# Shaping an antibody interface on ribosomal protein L7Ae

An arginine on a helix of Alicyclobacillus ribosomal protein L7Ae sits at the centre of this site, between a methionine and a loop bearing another arginine. The binder is an antibody Fv, numbered sequentially along each chain. All structures and binding outcomes here are computational predictions, and none has been measured.

Target: MPDAAAVLSLLGMARRARAAIDGQDRILAAISSGQAKLVIVAFDSGLNGRKKMFDKTSYYHVPIVEFGDKAELGKAIGRKEAAAIAIVEDGFANKLRSRIGETLGGGAFDENSSV

Starting design: VH: EVQLVESGGGLVQPGGSLRLSCATSGFTFSDYEMSWVRQPPGKALEWLGFITSKSLGETTEYSASVKGRFSISRDNSQSILYLQMNTLRAEDSATYYCARSEIDNFGMDYWGQGTSVTVSS VL: DIVMTQSPSSLAVSAGEKVTMSCKSSQSLYFSSKKKNFLAWYQQKPGQSPKLLIYWASTRASGVPDRFTGSGSGTDFTLTINGVQAEDLAVYYCKQDYELPTFGGGTKLELK

Computed backbone of the complex, before any changes:
Amino acid sequence: MPDAAAVLSLLGMARRARAAIDGQDRILAAISSGQAKLVIVAFDSGLNGRKKMFDKTSYYHVPIVEFGDKAELGKAIGRKEAAAIAIVEDGFANKLRSRIGETLGGGAFDENSSV
Amino acid sequence: EVQLVESGGGLVQPGGSLRLSCATSGFTFSDYEMSWVRQPPGKALEWLGFITSKSLGETTEYSASVKGRFSISRDNSQSILYLQMNTLRAEDSATYYCARSEIDNFGMDYWGQGTSVTVSS
Amino acid sequence: DIVMTQSPSSLAVSAGEKVTMSCKSSQSLYFSSKKKNFLAWYQQKPGQSPKLLIYWASTRASGVPDRFTGSGSGTDFTLTINGVQAEDLAVYYCKQDYELPTFGGGTKLELK
């Protein structure tokens, strides 16, 4: 089984490299500008914020996945909590999509994936 | 003049614990990622872990060889980096270095002189 | 973890010769958003701490003589010393920073 801790560690590495963005307004702007390559949403994120993320990513064709809770995501990127994270670097986005897909057995964020 | 000075090394029995310190001066410590690196006698360098800058949240990551046994912390007010080593094994015997990483390129541009740790019965 | 493989493990040369050594990574070190390879080279002389020589695969650190040249991209990297001097006797390590940092096994340079 893929290790969920490996996903959180990779998020921390993305943050170290300044390739991970948190904060609703910053994430929505990154989606609209084409900078966001993947959006990760905590399973306990608020319903309105979650809907905005799914609607915006759907409109701009940005992959989105649910993973972890707010506390786990926050800790991985040096925050108390984070309801969502945007990845703005292709290499990290691709690795995270692959590892999250293995951990969750696939999902909604890549219906055409041949993983 | 940037300086890093490790201390706290010594002889310890297997299963024991040891805390290393890295006293720093000559730079704004809280702005920099700091790492611990070890080198067994006659062997290659091994990265052990880092702790990020204050602005990046002082998050830590570890190599698989020490994860769960070692922990890194920093005291930004005193400009001191720490390595807490628990459940020590003979293969942890090495010279331990602290190093500063450059912000954008992660090159370790300043290193301490090293402190020796020997784990032996 | 990204595995870094250095070759040769050691070599001996005469002063003034050109030396090349290899560092290969188990996956690409190219960071597309930054357009840089996160590969660094370090020099460790006998009895001393390591010293940074090269970062971003090919950029010399401050104070490093221009006889030291880094090259390569992706998974294949080379350190070249053009005109080896006695003071260059050391072990040379590559290190990647694409994700969890890892060092190569080192290349020991000896003078004949």
């Amino acid at each position: 089984m893929p290790d969920a801790a490996a996903v959180l560690s990779l998020l921390g590495m993305a943050r170290r490299a300044r390739a991970a963005i948190d904060g609703q307004d910053r994430i929505l702007a990154a989606i609209s500008s084409g900078q966001a390559k993947l959006v990760i949403v905590a399973f306990d994120s608020g319903l309105n914020g979650r809907k905005k993320m799914f609607d915006k990513t759907s409109y701009y064709h940005v992959p989105i996945v649910e993973f972890g809770d707010k506390a786990e995501l926050g800790k991985a990127i040096g925050r108390k909590e984070a309801a969502a994270i945007a990845i703005v670097e292709d290499g990290f986005a691709n690795k995270l999509r692959s590892r999250i897909g293995e951990t969750l057995g696939g999902g909604a964020f890549d219906e055409n994936s041949s993983v | 003049e940037v300086q890093l000075v490790e201390s706290g090394g010594g002889l310890v029995q297997p299963g024991g614990s040891l805390r290393l310190s890295c006293a720093t001066s000559g730079f704004t410590f809280s702005d920099y990622e700091m790492s611990w690196v070890r080198q067994p006698p006659g062997k290659a360098l091994e990265w052990l872990g880092f702790i990020t800058s204050k602005s990046l949240g002082e998050t830590t990551e570890y190599s698989a060889s020490v994860k769960g046994r070692f922990s890194i912390s920093r005291d930004n007010s005193q400009s001191i980096l720490y390595l807490q080593m628990n459940t020590l094994r003979a293969e942890d015997s090495a010279t331990y270095y602290c190093a500063r990483s450059e912000i954008d390129n992660f090159g370790m541009d300043y290193w301490g002189q090293g402190t020796s740790v020997t784990v032996s019965s | 973890d990204i595995v870094m493989t250095q070759s040769p493990s050691s070599l001996a040369v005469s002063a003034g010769e050109k030396v090349t050594m290899s560092c290969k990574s188990s996956q690409s070190l190219y960071f597309s958003s930054k357009k840089k390879n996160f590969l660094a080279w370090y020099q460790q002389k006998p009895g001393q701490s390591p010293k940074l020589l090269i970062y971003w695969a090919s950029t010399r650190a401050s104070g490093v003589p221009d006889r030291f040249t880094g090259s390569g991209s992706g998974t294949d990297f080379t350190l070249t010393i053009n005109g080896v001097q006695a003071e260059d006797l050391a072990v040379y390590y590559c290190k990647q920073d694409y994700e969890l940092p890892t060092f190569g096994g080192g290349t020991k340079l000896e003078l004949k």

Initially, heavy-chain Glu33 and light-chain Asp97 form salt bridges with that central target residue, Arg16, while heavy-chain Phe50 and Phe106 pack against it. The light chain also reaches target Glu89, Phe92 and Lys95. Each round modifies the incumbent, the best design so far, and is compared with it.

## Round 1: Heavy-chain L56R

Heavy-chain L56R scores below the incumbent. The CDR-H2 leucine only grazes the target, whereas arginine lies against target Arg18. Repulsion between the positive charges probably outweighs the added packing.

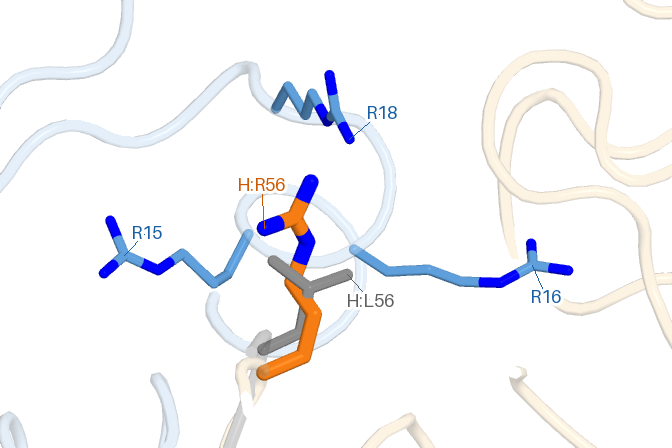
Heavy-chain L56R near target Arg15, Arg16 and Arg18, with the old side chain gray, the new one orange and target residues blue. Only one of the repeated predictions is pictured each time, with dashes for its possible hydrogen bonds; some don't hold up in repeat predictions, and the text doesn't count them.

## Round 2: Light-chain F31W

Light-chain F31W sharply decreases predicted affinity. In CDR-L1, phenylalanine rests against target Ala17, Glu89 and Phe92. Tryptophan yields no reliable pose, suggesting that its larger ring does not fit.

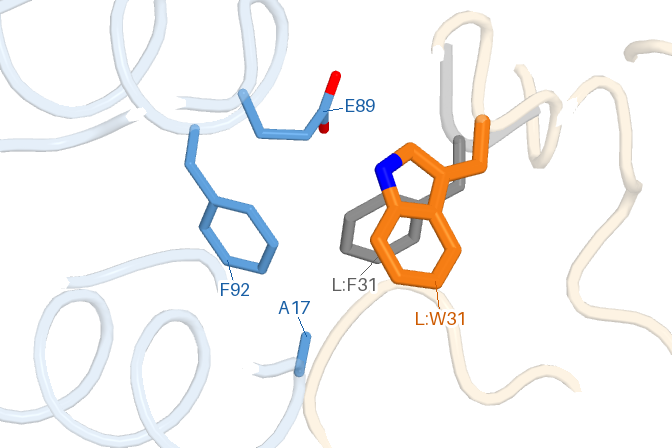
Light-chain F31W superimposed on the earlier pose, beside target Ala17, Glu89 and Phe92.

## Round 3: Light-chain F31L

Light-chain F31L is expected to enhance affinity and becomes the incumbent. Leucine keeps only the contact with target Glu89, but light-chain Ser32 gains a hydrogen bond to the backbone of target Asp90, and light-chain Tyr98 now packs against target Phe92. The smaller side chain may let its neighbours settle closer.

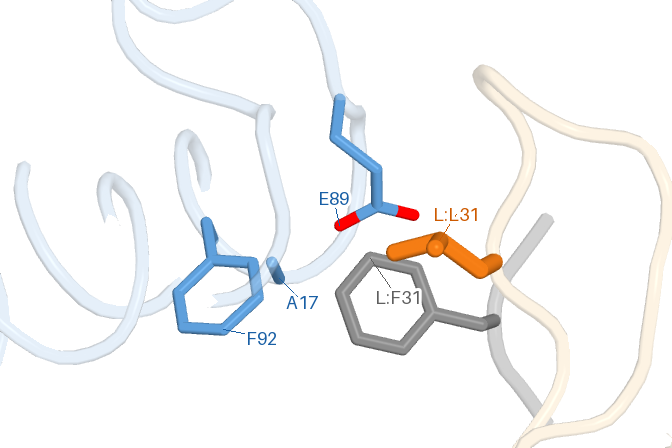
Light-chain F31L beside target Ala17, Glu89 and Phe92.

## Round 4: Heavy-chain T59E + light-chain S32D

With heavy-chain T59E + light-chain S32D, the modelled interaction gets much weaker. Thr59 only skims target Lys75, but Ser32 hydrogen-bonds to target Glu89 and Asp90. Aspartate could repel those acids, although the variant has no dependable pose and neither substitution is tested alone.

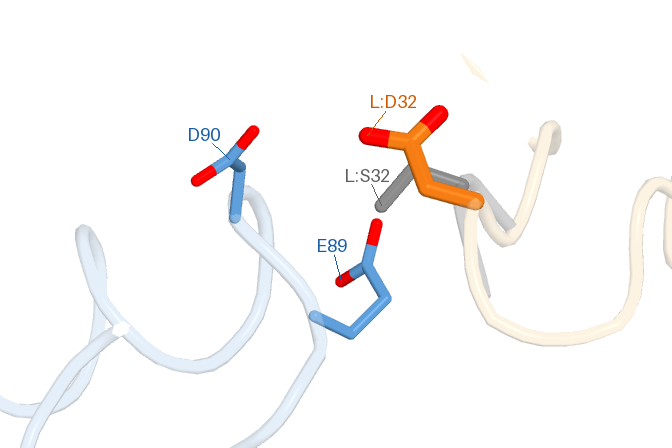
Light-chain S32D beside target Glu89 and Asp90.

## Round 5: Heavy-chain F50W + I103E

Heavy-chain F50W + I103E increases predicted affinity, and both are carried forward. In CDR-H3, glutamate turns a marginal contact with target Arg18 into a salt bridge. In CDR-H2, tryptophan keeps the packing on target Arg16 but gives up Met13, which light-chain Glu99 now contacts. Either substitution could supply the gain.

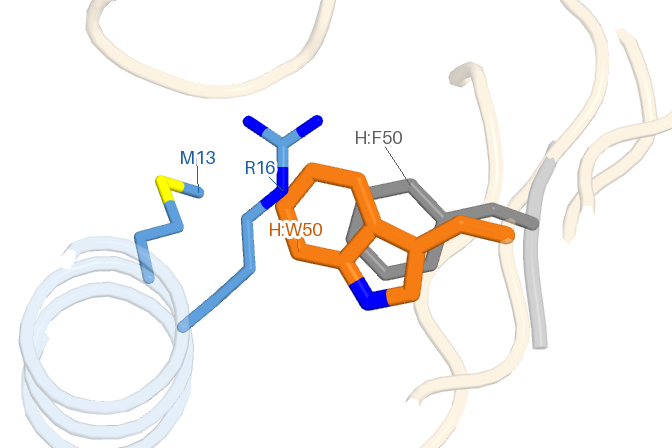
Heavy-chain F50W beside target Met13 and Arg16.

## Round 6: Heavy-chain E102D + light-chain P101Q

Heavy-chain E102D + light-chain P101Q scores far above the incumbent and replaces it. Before and after, position 102 has no lasting target contact and position 101 only brushes target Arg16. Elsewhere, heavy-chain Trp50 gains packing on target Met13, heavy-chain Phe106 on Arg18 and light-chain Ser33 on Val88, while heavy-chain Glu103 loses its salt bridge. The effect seems indirect, perhaps a reshaping of the CDR3 loops.

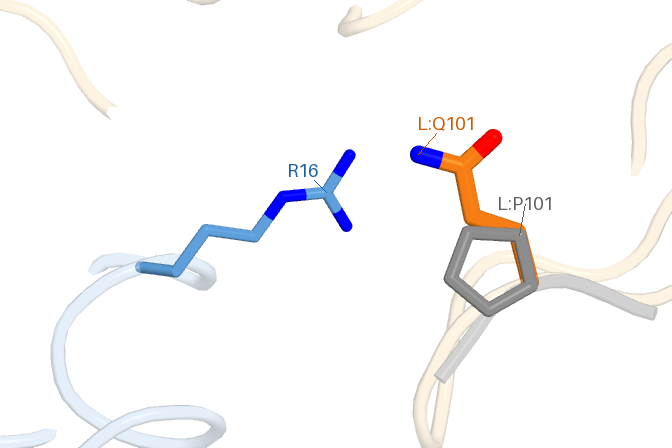
Light-chain P101Q near target Arg16.

## Round 7: Heavy-chain F106H + light-chain Y98L

Heavy-chain F106H + light-chain Y98L is expected to reduce affinity greatly. Phe106 spans target Arg16, Ala17 and Arg18, whereas histidine covers only Arg16. In CDR-L3, Tyr98 hydrogen-bonds to target Glu89 and packs against Glu89 and Phe92, while leucine scarcely reaches Phe92. Both losses may contribute.

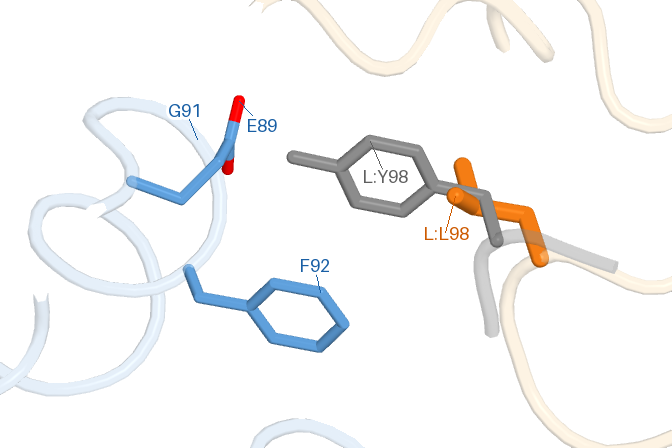
Light-chain Y98L beside target Glu89, Gly91 and Phe92.

## Round 8: Heavy-chain T59Q + light-chain S32H

Predicted affinity falls steeply with heavy-chain T59Q + light-chain S32H. Glutamine adds a hydrogen bond to the backbone of target Lys75. Histidine, however, keeps only its backbone bond to target Glu89, losing serine's other bonds to Glu89 and Asp90. A small hydroxyl probably suits this acidic patch better, though the substitutions' effects cannot be separated.

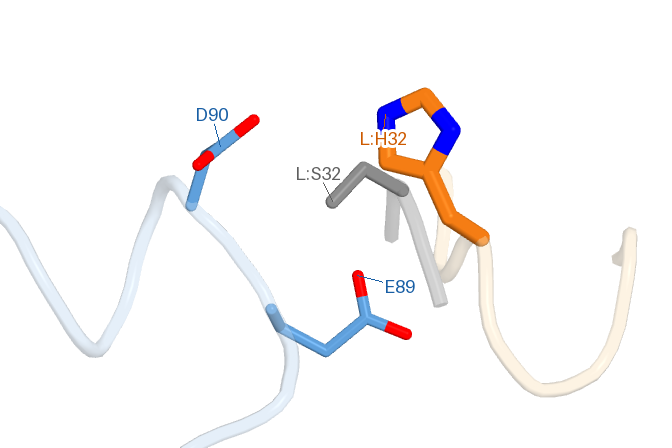
Light-chain S32H beside target Glu89 and Asp90.

## Round 9: Light-chain L31F

The reversion light-chain L31F scores far below the incumbent. Phenylalanine contacts target Ala17, Ala19 and Phe92 as well as Glu89, yet heavy-chain Glu33 loses packing on target Arg16, and heavy-chain Phe106 on Arg18. The ring appears to gain local contact at the expense of the central fit.

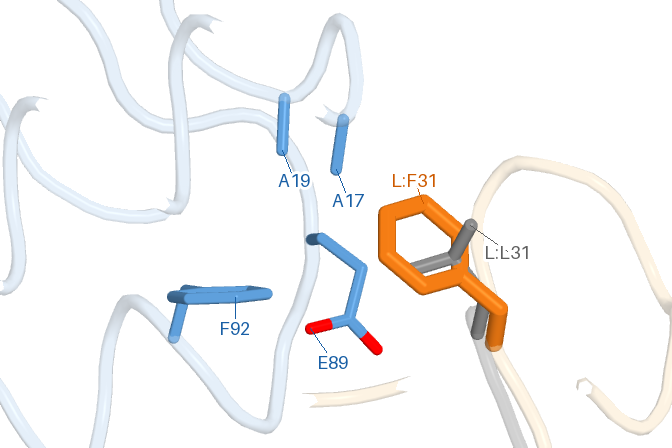
Light-chain L31F beside target Ala17, Ala19, Glu89 and Phe92.

## Round 10: Heavy-chain E33R + F106L

Heavy-chain E33R + F106L makes the modelled interaction far weaker. No credible pose emerges, so the explanation is tentative: arginine replaces the CDR-H1 salt bridge to target Arg16 with a like charge, while leucine removes the ring covering Arg16 through Arg18.

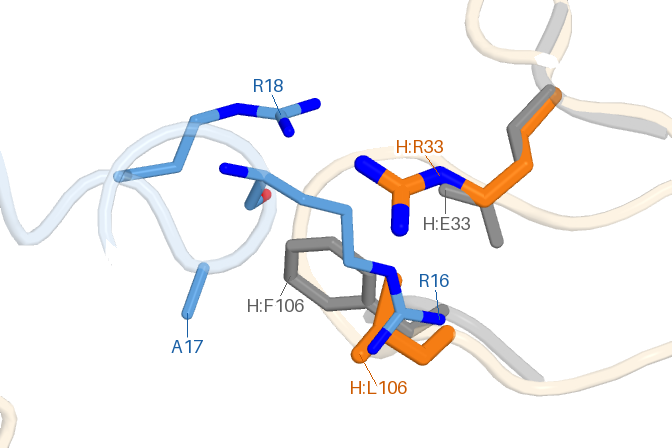
Heavy-chain E33R + F106L superimposed on the earlier pose, beside target Arg16, Ala17 and Arg18.

## Round 11: Light-chain L31G

Light-chain L31G greatly decreases predicted affinity. Glycine hardly meets target Glu89, where leucine packs, and neighbouring Ser32 loses a hydrogen bond to the same residue. With the phenylalanine and tryptophan results, this suggests that the position needs moderate bulk.

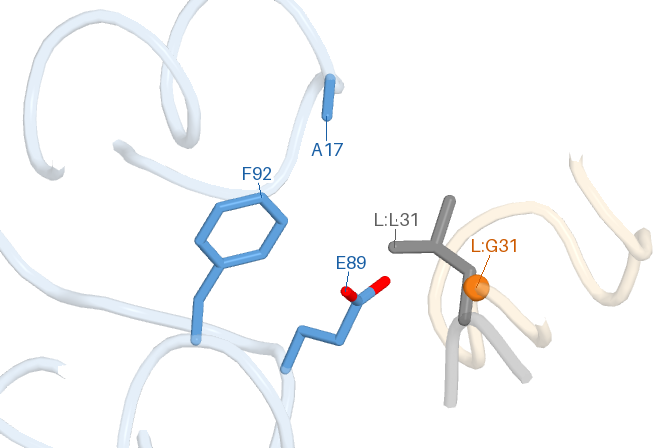
Light-chain L31G near target Ala17, Glu89 and Phe92.

## Round 12: Heavy-chain W50F + light-chain Y98L

Heavy-chain W50F + light-chain Y98L scores well below the incumbent. Like tryptophan, phenylalanine packs against target Met13 and Arg16. Leucine retains target Phe92 but loses tyrosine's packing and hydrogen bond with Glu89. That is the more visible loss, although W50F may also matter.

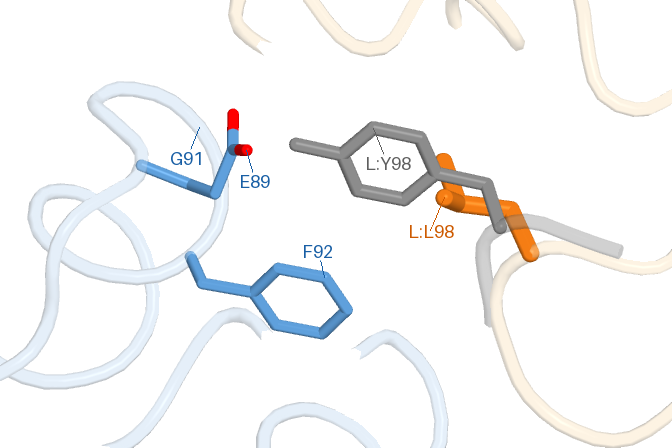
Light-chain Y98L beside target Glu89, Gly91 and Phe92.

## Round 13: Heavy-chain F106L + light-chain Y98F

A large drop in predicted affinity follows heavy-chain F106L + light-chain Y98F. Leucine only grazes target Arg16, leaving the surface that Phe106 covers. Phe98 lacks the hydroxyl that bonds to target Glu89 and makes only glancing contacts. Light-chain Ser32 also releases target Asp90. Again, the loss cannot be assigned to one substitution.

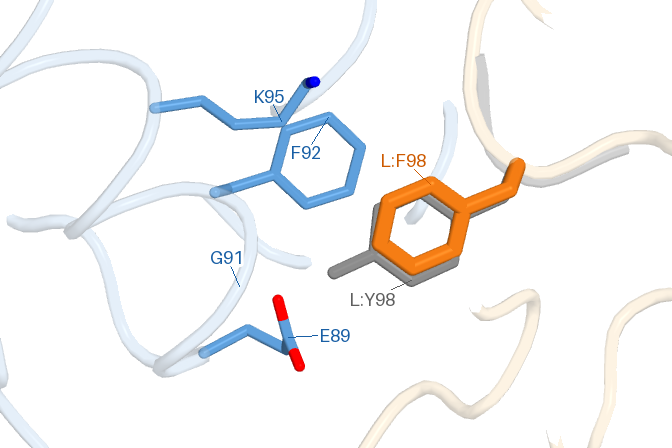
Light-chain Y98F near target Glu89, Gly91, Phe92 and Lys95.

## Round 14: Heavy-chain S55A + T59S

With heavy-chain S55A + T59S, the modelled interaction gets weaker. Ser55 skims target Arg79, and alanine skims Gly78 instead. Thr59 lightly touches target Lys75 through Gly78, while serine makes no steady contact. These small CDR-H2 changes may shift the pose, since heavy-chain Phe106 loses target Ala17 and Arg18.

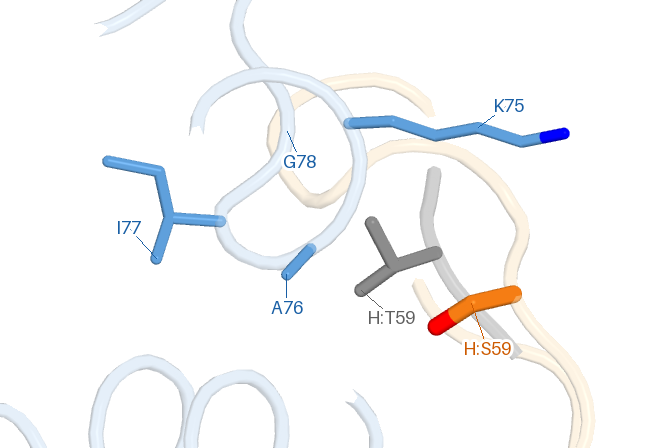
Heavy-chain T59S near target Lys75, Ala76, Ile77 and Gly78.

## Round 15: Light-chain S33H

Light-chain S33H leaves predicted affinity about the same, and the incumbent stays. Histidine keeps serine's packing on target Val88 and Glu89, adds Ala19, and hydrogen-bonds to the backbone of Ala17 and Arg18. The position evidently has room, but the contacts do not explain the lack of gain.

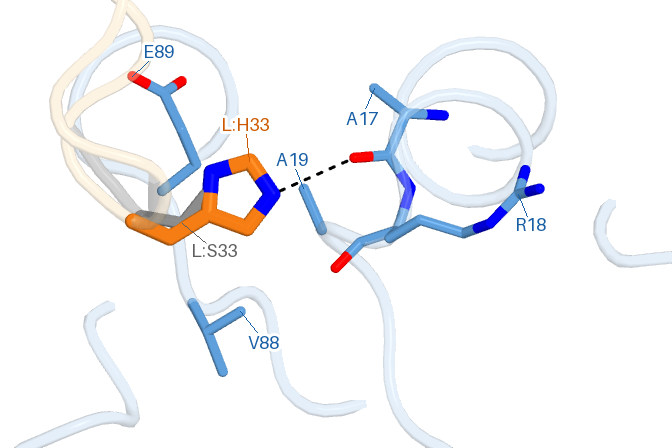
Light-chain S33H beside target Ala17, Arg18, Ala19, Val88 and Glu89.

## Round 16: Heavy-chain G57A

Heavy-chain G57A is expected to reduce affinity substantially. Both residues only brush target Gly78, yet heavy-chain Thr52 loses packing on target Arg16, and heavy-chain Phe106 on Ala17 and Arg18. Glycine may allow a CDR-H2 backbone shape that alanine strains.

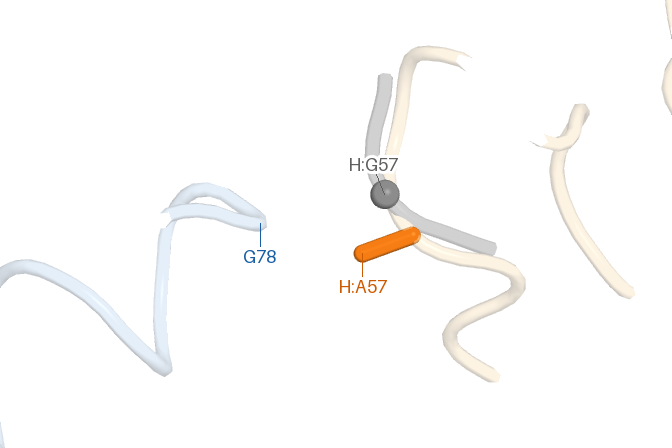
Heavy-chain G57A near target Gly78.

## What the target wants from a binder

The best design comes from round 6 and scores far above the start, with a confidently predicted interface. It carries heavy-chain F50W + E102D + I103E and light-chain F31L + P101Q.

Final design: VH: EVQLVESGGGLVQPGGSLRLSCATSGFTFSDYEMSWVRQPPGKALEWLGWITSKSLGETTEYSASVKGRFSISRDNSQSILYLQMNTLRAEDSATYYCARSDEDNFGMDYWGQGTSVTVSS VL: DIVMTQSPSSLAVSAGEKVTMSCKSSQSLYLSSKKKNFLAWYQQKPGQSPKLLIYWASTRASGVPDRFTGSGSGTDFTLTINGVQAEDLAVYYCKQDYELQTFGGGTKLELK

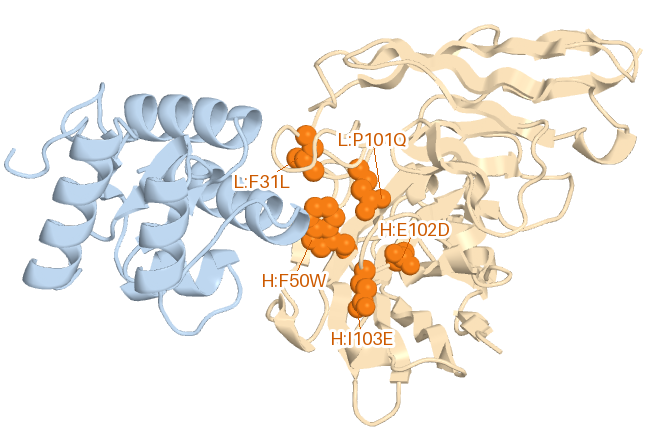
The final complex, with the target pale blue, the binder pale orange and side chains that differ from the start as orange spheres.

The predictions favor surrounding target Arg16 with acids (heavy-chain Glu33 and light-chain Asp97) and aromatic rings (heavy-chain Trp50 and Phe106). Trp50 and light-chain Leu100 cover target Met13, while light-chain Glu99 pairs with target Lys95.

Around target Glu89, Asp90 and Phe92, they favor a medium-sized aliphatic residue at light-chain 31, a small hydroxyl at 32 and tyrosine at 98. Behind the interface, they favor heavy-chain Asp102 with light-chain Gln101, and glycine at heavy-chain 57. Evidence for Glu33, Trp50 and Phe106 in the heavy chain, and Ser32 and Tyr98 in the light, comes only from paired substitutions.

The models argue against positive charge facing the target's arginines, probably against acid at light-chain 32, and against either a large ring or glycine at light-chain 31. Extra salt bridges to target Arg18 appear in several poorer variants, so they are no substitute for preserving the central packing.